Interviewer: Which surface does this nanobody cover on its target, a VOC family protein from an unclassified Streptomyces?

The target is: MTILKTYARLWTDDLDRALPLLEQLTGEQPHLRLAFHTVGLAAIGDFLVIAGPAEERAKYSHASATVVVEDLDALQAALVSAEATITTPVTDGPTGRFLYARHADGAGVEYVEWNPELVRRLIRA

The starting nanobody is: QVQLVESGGGSVQAGGSLRLSCVASGDTRIIFELGWFRQAPGKEREGVAALNPINGKKYYADSVKGRFTVSLDNAKNTVYLQMNSLKPEDTALYYCAASNAINDDLLDVKNYNYWGQGTQVTVSA

Designer: It covers a strand, a helix and nearby loops. CDR3 lies along the strand, while CDR1 and CDR2 meet the helix. All structures and binding effects here are computed predictions, not laboratory measurements. Numbering runs sequentially along each chain, without an antibody scheme.

Interviewer: What does I31R/A101T do to the starting design?

Designer: Predicted binding is weaker. Originally, binder Ile31 makes a backbone hydrogen bond with Arg121 on the target helix, and binder Ala101 rests against Arg33 on the target strand. The variant has no reliable placement, so neither mutation can be singled out.

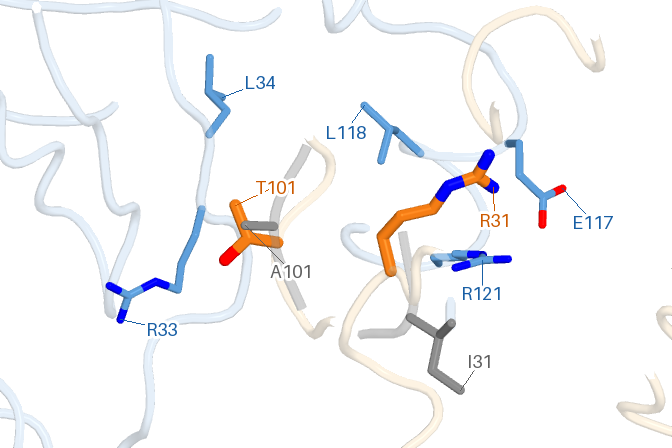
I31R/A101T overlaid on the earlier pose near target Arg33 and Arg121, with old side chains gray, new ones orange and target residues blue. Only one of the repeated predictions is pictured each time, with dashes for its possible hydrogen bonds; the text goes by what most predictions agree on, which may be fewer bonds.

Interviewer: And R29L/I31F, both in CDR1?

Designer: This pair is expected to hurt binding. Both original residues have backbone hydrogen bonds with target Arg121. New side chains could disturb these by reshaping the loop, but the variant's contacts are too uncertain to tell.

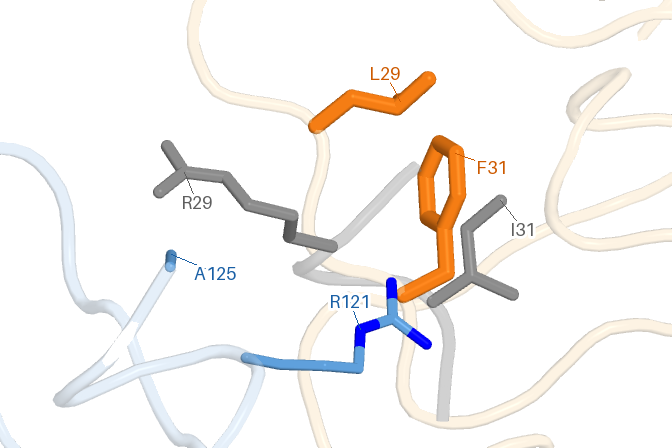
R29L/I31F beside target Arg121 and Ala125.

Interviewer: How does F32L/I102T fare?

Designer: It is predicted to bind more weakly. Binder Phe32 lies against target Leu32 and Leu118, while binder Ile102 pairs its backbone with target Arg33 and Ala35 and touches Leu34 between them. Smaller replacements may cover those leucines poorly, though no dependable structure shows this.

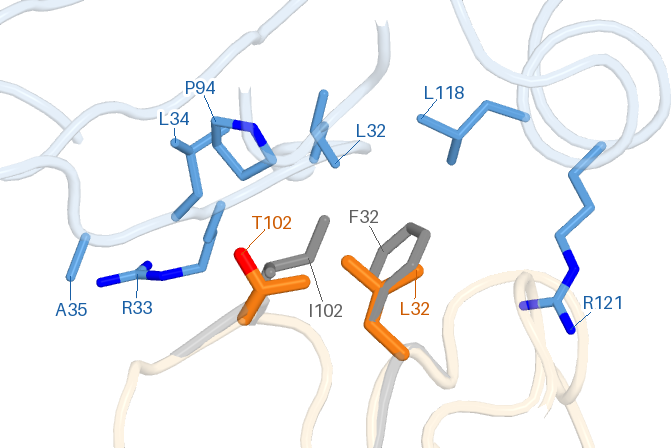
F32L/I102T overlaid on the earlier pose near target Leu32, Leu34 and Leu118.

Interviewer: What about I54F/I102G?

Designer: It is predicted to impair binding. Ile54 in CDR2 nestles among target Asn115, Glu117, Leu118 and Arg121. A ring might crowd that spot, and glycine might loosen CDR3 where it pairs with the strand, but the new arrangement is unresolved.

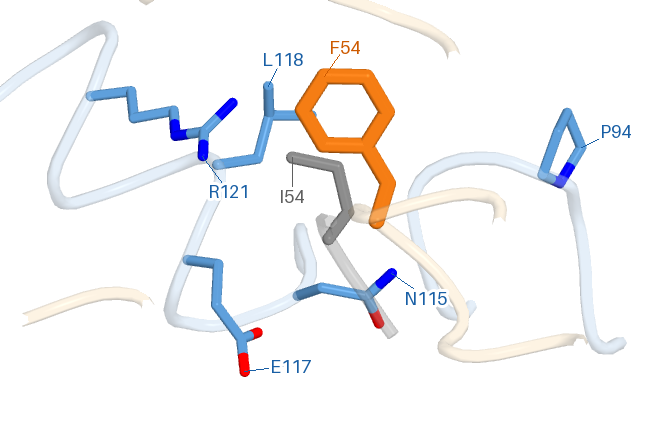
I54F among target Asn115, Glu117, Leu118 and Arg121.

Interviewer: And N100W/A101Y in CDR3?

Designer: Predicted binding is weaker, so the starting sequence remains the working design. Binder Asn100 only grazes target Arg33, which binder Ala101 contacts more fully. Two large aromatics may not fit there, although their positions are uncertain.

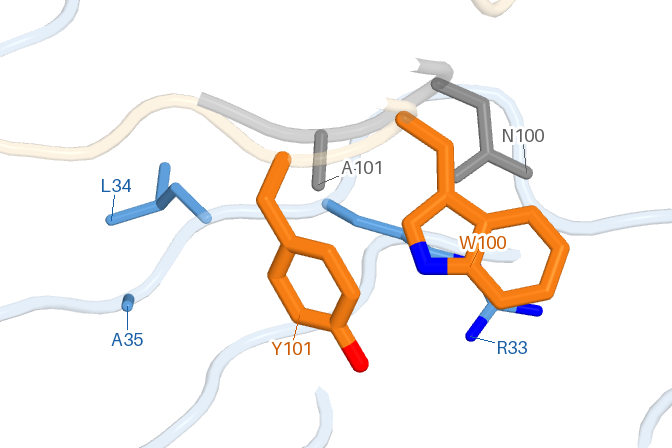
N100W/A101Y beside target Arg33, Leu34 and Ala35.

Interviewer: What happens with N103H?

Designer: Predicted binding is much stronger, and this becomes the working design. Binder Asn103 hardly reaches target Ala35, whereas histidine settles against it. Binder Asp104 also gains contact with target Phe36, while binder Ile54 loses contact with target Glu117. The ring's broader face plausibly seats CDR3 better along the strand.

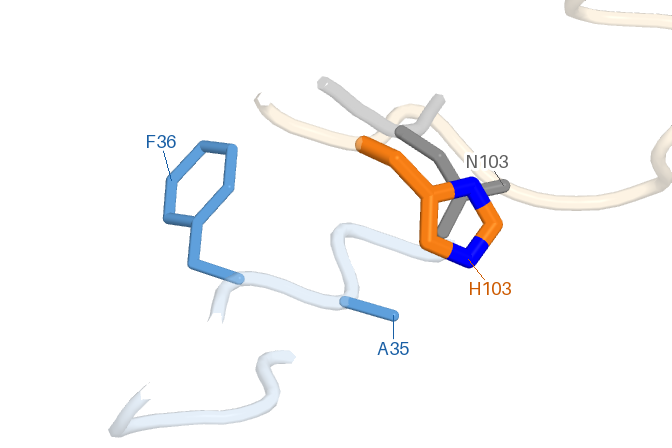
N103H beside target Ala35 and Phe36.

Interviewer: On that background, what does I102L do?

Designer: The variant is predicted to bind far more weakly. Binder Ile102 pairs its backbone with target Arg33 and Ala35; with leucine, the nanobody cannot be placed reliably. The two side chains match in size and differ in branching, which suggests that shape matters here.

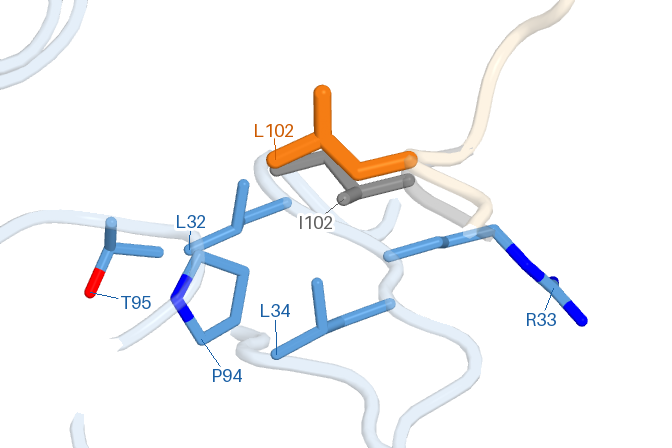
I102L near target Arg33, Leu34, Pro94 and Thr95.

Interviewer: How about F32D/H103F?

Designer: It is expected to hurt binding badly. In the working design, binder Phe32 meets target Leu32 and binder His103 meets target Ala35. The new contacts are unknown. A charge beside leucine could be costly, as could losing histidine's polar ring.

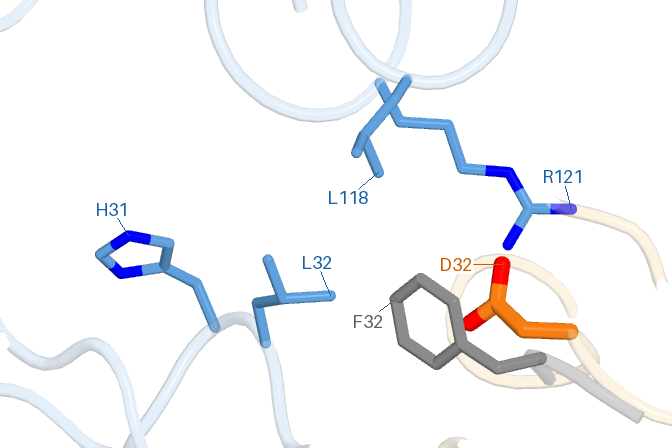
F32D overlaid on the earlier pose near target Leu32 and Leu118.

Interviewer: And F32I/N55A?

Designer: Predicted binding is much weaker, with no clear docking arrangement. The binder gives up the Phe32 ring against target Leu32, and the Asn55 amide that brushes target Pro94 and Asn115. Hydrophobicity alone may not suffice at position 32, but the second mutation clouds that inference.

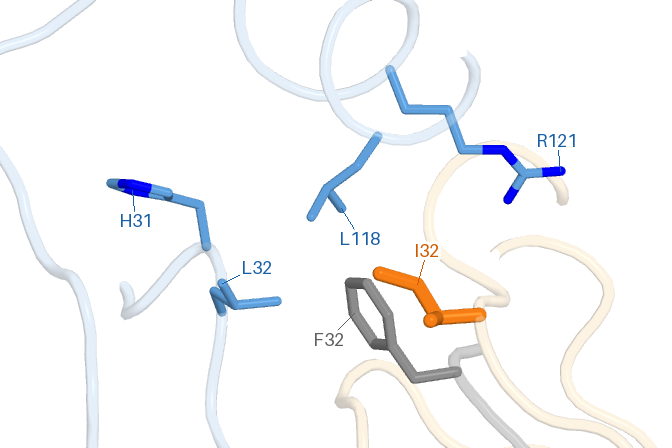
F32I near target His31, Leu32 and Leu118.

Interviewer: What comes of I54D/D104I?

Designer: It is predicted to impair binding severely. Binder Ile54 contacts target Asn115, Leu118 and Arg121; binder Asp104 lies against target Phe36 and hydrogen-bonds to the backbone of target His37. Exchanging nonpolar and charged groups could spoil both sites, though the resulting geometry is uncertain.

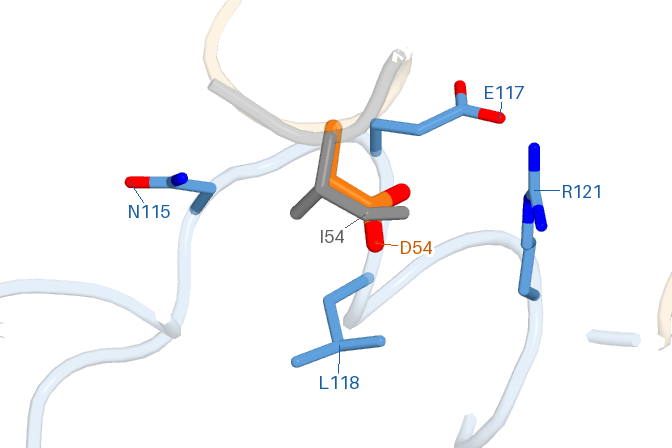
I54D overlaid on the earlier pose near target Asn115, Leu118 and Arg121.

Interviewer: What about N55D in CDR2?

Designer: Predicted binding is about the same, and the mutation is not kept. Binder Asn55 skims target Pro94 and Asn115, and aspartate skims only the latter. So marginal a contact probably leaves the new charge little to affect.

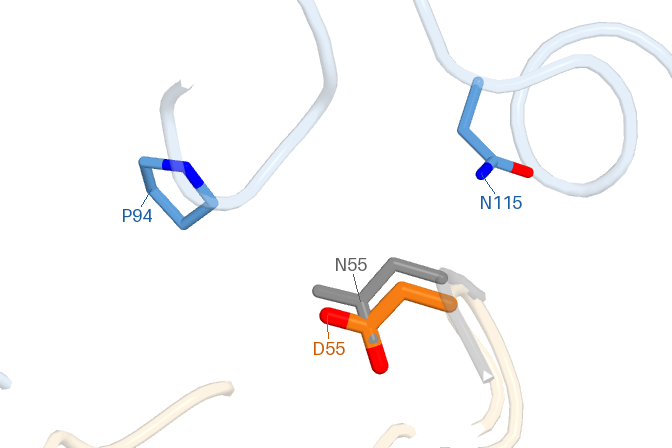
N55D beside target Pro94 and Asn115.

Interviewer: And R29G/I54R?

Designer: That variant is predicted to bind much more weakly. Binder Arg29 has a backbone hydrogen bond with target Arg121, which binder Ile54 also touches. Glycine may slacken CDR1, and the new arginine may repel the target's, but no trustworthy placement supports either idea.

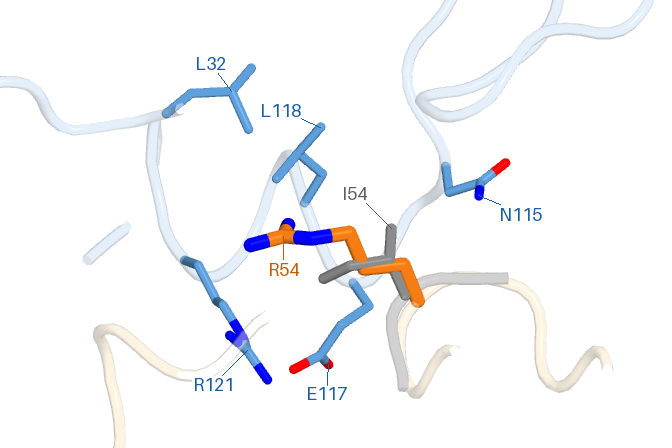
I54R overlaid on the earlier pose near target Glu117, Leu118 and Arg121.

Interviewer: How does I54E/I102V compare?

Designer: Predicted binding is far weaker, and the interface is unresolved. Glutamate puts charge where binder Ile54 meets target Leu118, while valine shortens the residue paired with target Arg33 and Ala35. Any attraction to target Arg121 seems insufficient to compensate.

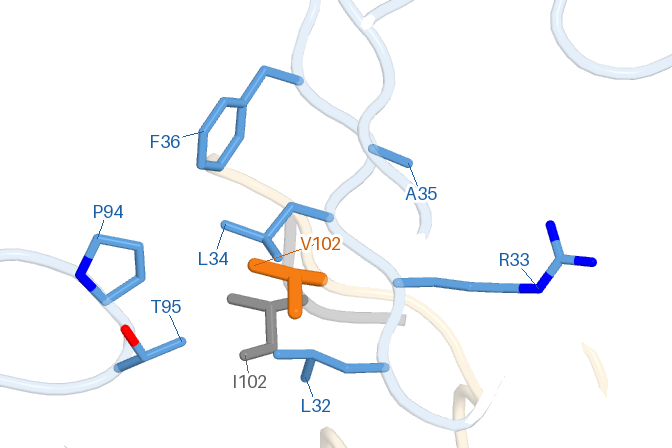
I102V overlaid on the earlier pose near target Arg33, Leu34 and Ala35.

Interviewer: What does R29K/F32P do?

Designer: It is expected to hurt binding greatly. Lysine keeps the charge of binder Arg29, beside target Arg121, but proline removes the ring against target Leu32 and constrains the backbone. That could distort CDR1, although the variant has no settled position.

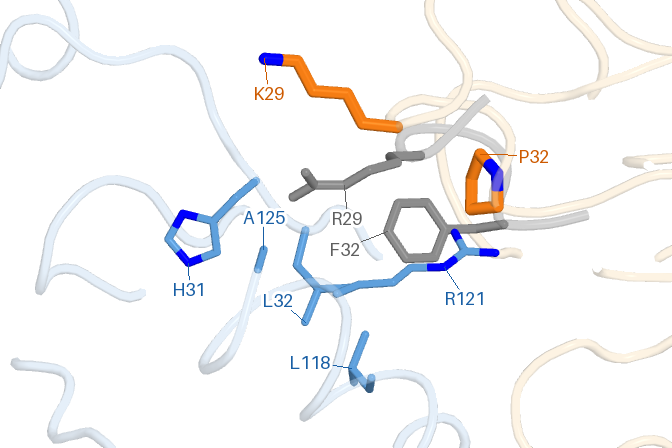
R29K/F32P overlaid on the earlier pose near target Leu32 and Arg121.

Interviewer: And R29K/N100G?

Designer: Predicted binding is much weaker, with no reliable placement. Binder Arg29 bonds to target Arg121 through backbone, and binder Asn100 scarcely meets target Arg33, so the contacts do not explain so large a loss. The working design still carries only N103H.

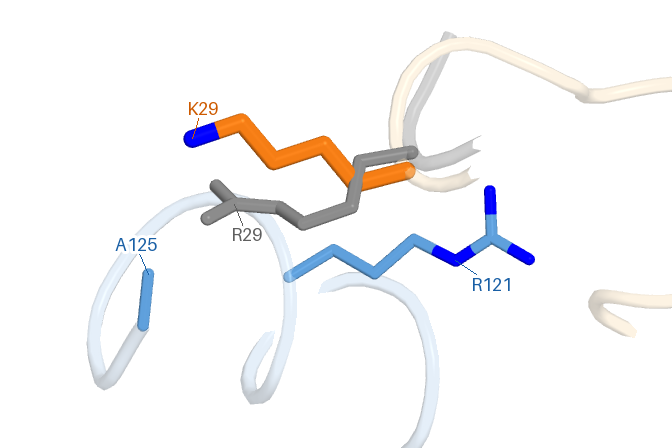
R29K beside target Arg121 and Ala125.

Interviewer: What happens with P53T/A101T?

Designer: It is predicted to improve binding, and both mutations are kept. Binder Pro53 only brushes target Glu117 and Arg121, whereas threonine, which brings a hydroxyl, hydrogen-bonds to that arginine through backbone and side chain. Binder Thr101 extends alanine's contact with target Arg33 to Leu34 and Ala35. Either mutation could supply the gain; A101T also appears in the earlier setback with I31R, on a different background.

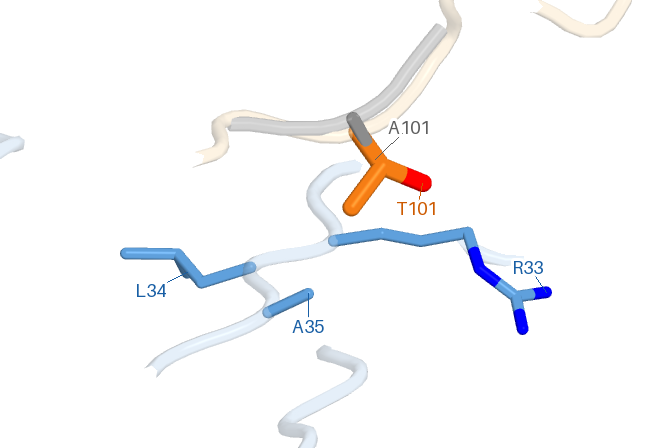
A101T beside target Arg33, Leu34 and Ala35.

Interviewer: How about I30T/I102M?

Designer: This variant is predicted to bind more tightly and becomes the working design. Binder Ile30 grazes target Pro30 and His31, while threonine rests against that histidine. Binder Met102 keeps isoleucine's backbone pairing and contact with target Leu34, and also reaches target Pro94 and Thr95. Its flexible, unbranched chain may fit where leucine's fork does not, though its contribution is not isolated.

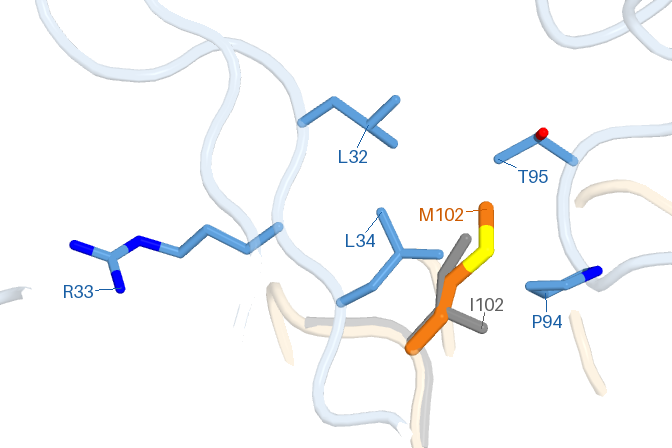
I102M near target Leu34, Pro94 and Thr95.

Interviewer: And T53E/N55F?

Designer: Predicted binding is far weaker, so neither is kept. Binder Glu53 trades threonine's hydrogen bonds for a salt bridge with target Arg121. Binder Phe55 presses against target Pro94, Thr95 and Asn115, where asparagine makes little contact. Binder Thr28 gains a backbone hydrogen bond with target Arg121, and binder Phe32 now touches target Arg121 and Leu122.

However, binder Ile54 loses target Arg121, and binder Met102 loses target Pro94 and Thr95. The new contacts may displace more valuable ones.

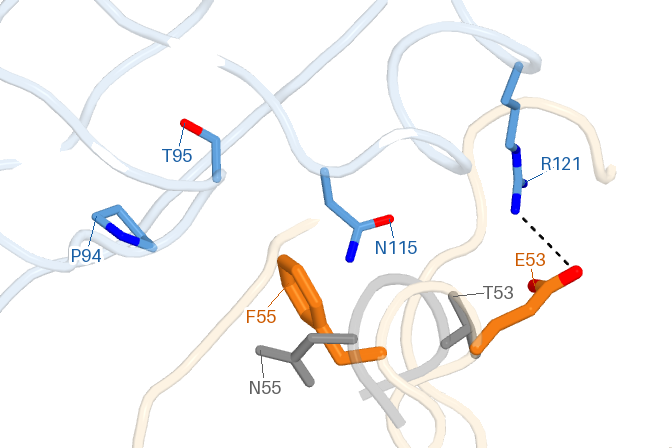
T53E/N55F near target Pro94, Thr95, Asn115 and Arg121.

Interviewer: Which design is best overall?

Designer: The one carrying I30T/P53T/A101T/I102M/N103H, which has a confidently modelled interface and is predicted to bind far more tightly than the start.

Its sequence is: QVQLVESGGGSVQAGGSLRLSCVASGDTRTIFELGWFRQAPGKEREGVAALNTINGKKYYADSVKGRFTVSLDNAKNTVYLQMNSLKPEDTALYYCAASNTMHDDLLDVKNYNYWGQGTQVTVSA

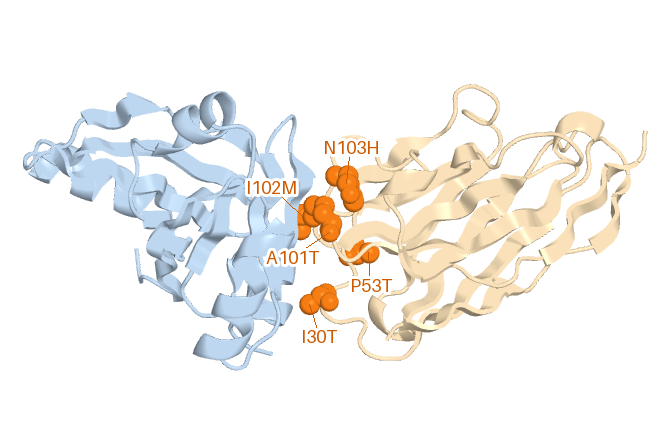
The final complex, with the target pale blue, the binder pale orange and side chains that differ from the start as orange spheres.

Interviewer: What does this target want from a binder?

Designer: Along the strand, the predictions favor a CDR3 whose backbone pairs with target Arg33 and Ala35. The preferred binder has a compact threonine at 101, a flexible, nonpolar methionine at 102, and an aspartate at 104 that touches target Phe36 and hydrogen-bonds to target His37. Histidine at binder position 103 is the only isolated gain, although it is not among the final design's main contacts.

At the helix, they favor hydrogen bonds to target Arg121 from binder Arg29, Ile31 and Thr53, with the binder's aromatic Phe32 and aliphatic Ile54 covering nearby target leucines. Binder Thr30 adds a small side chain against target His31.

They disfavor leucine at binder position 102. On the less certain evidence of paired mutations, they also argue against charge at 32 or 54, shorter side chains at 102, and bulky aromatics at 55, 100 or 101. An added contact, even a salt bridge, needs weighing against the contacts lost with it.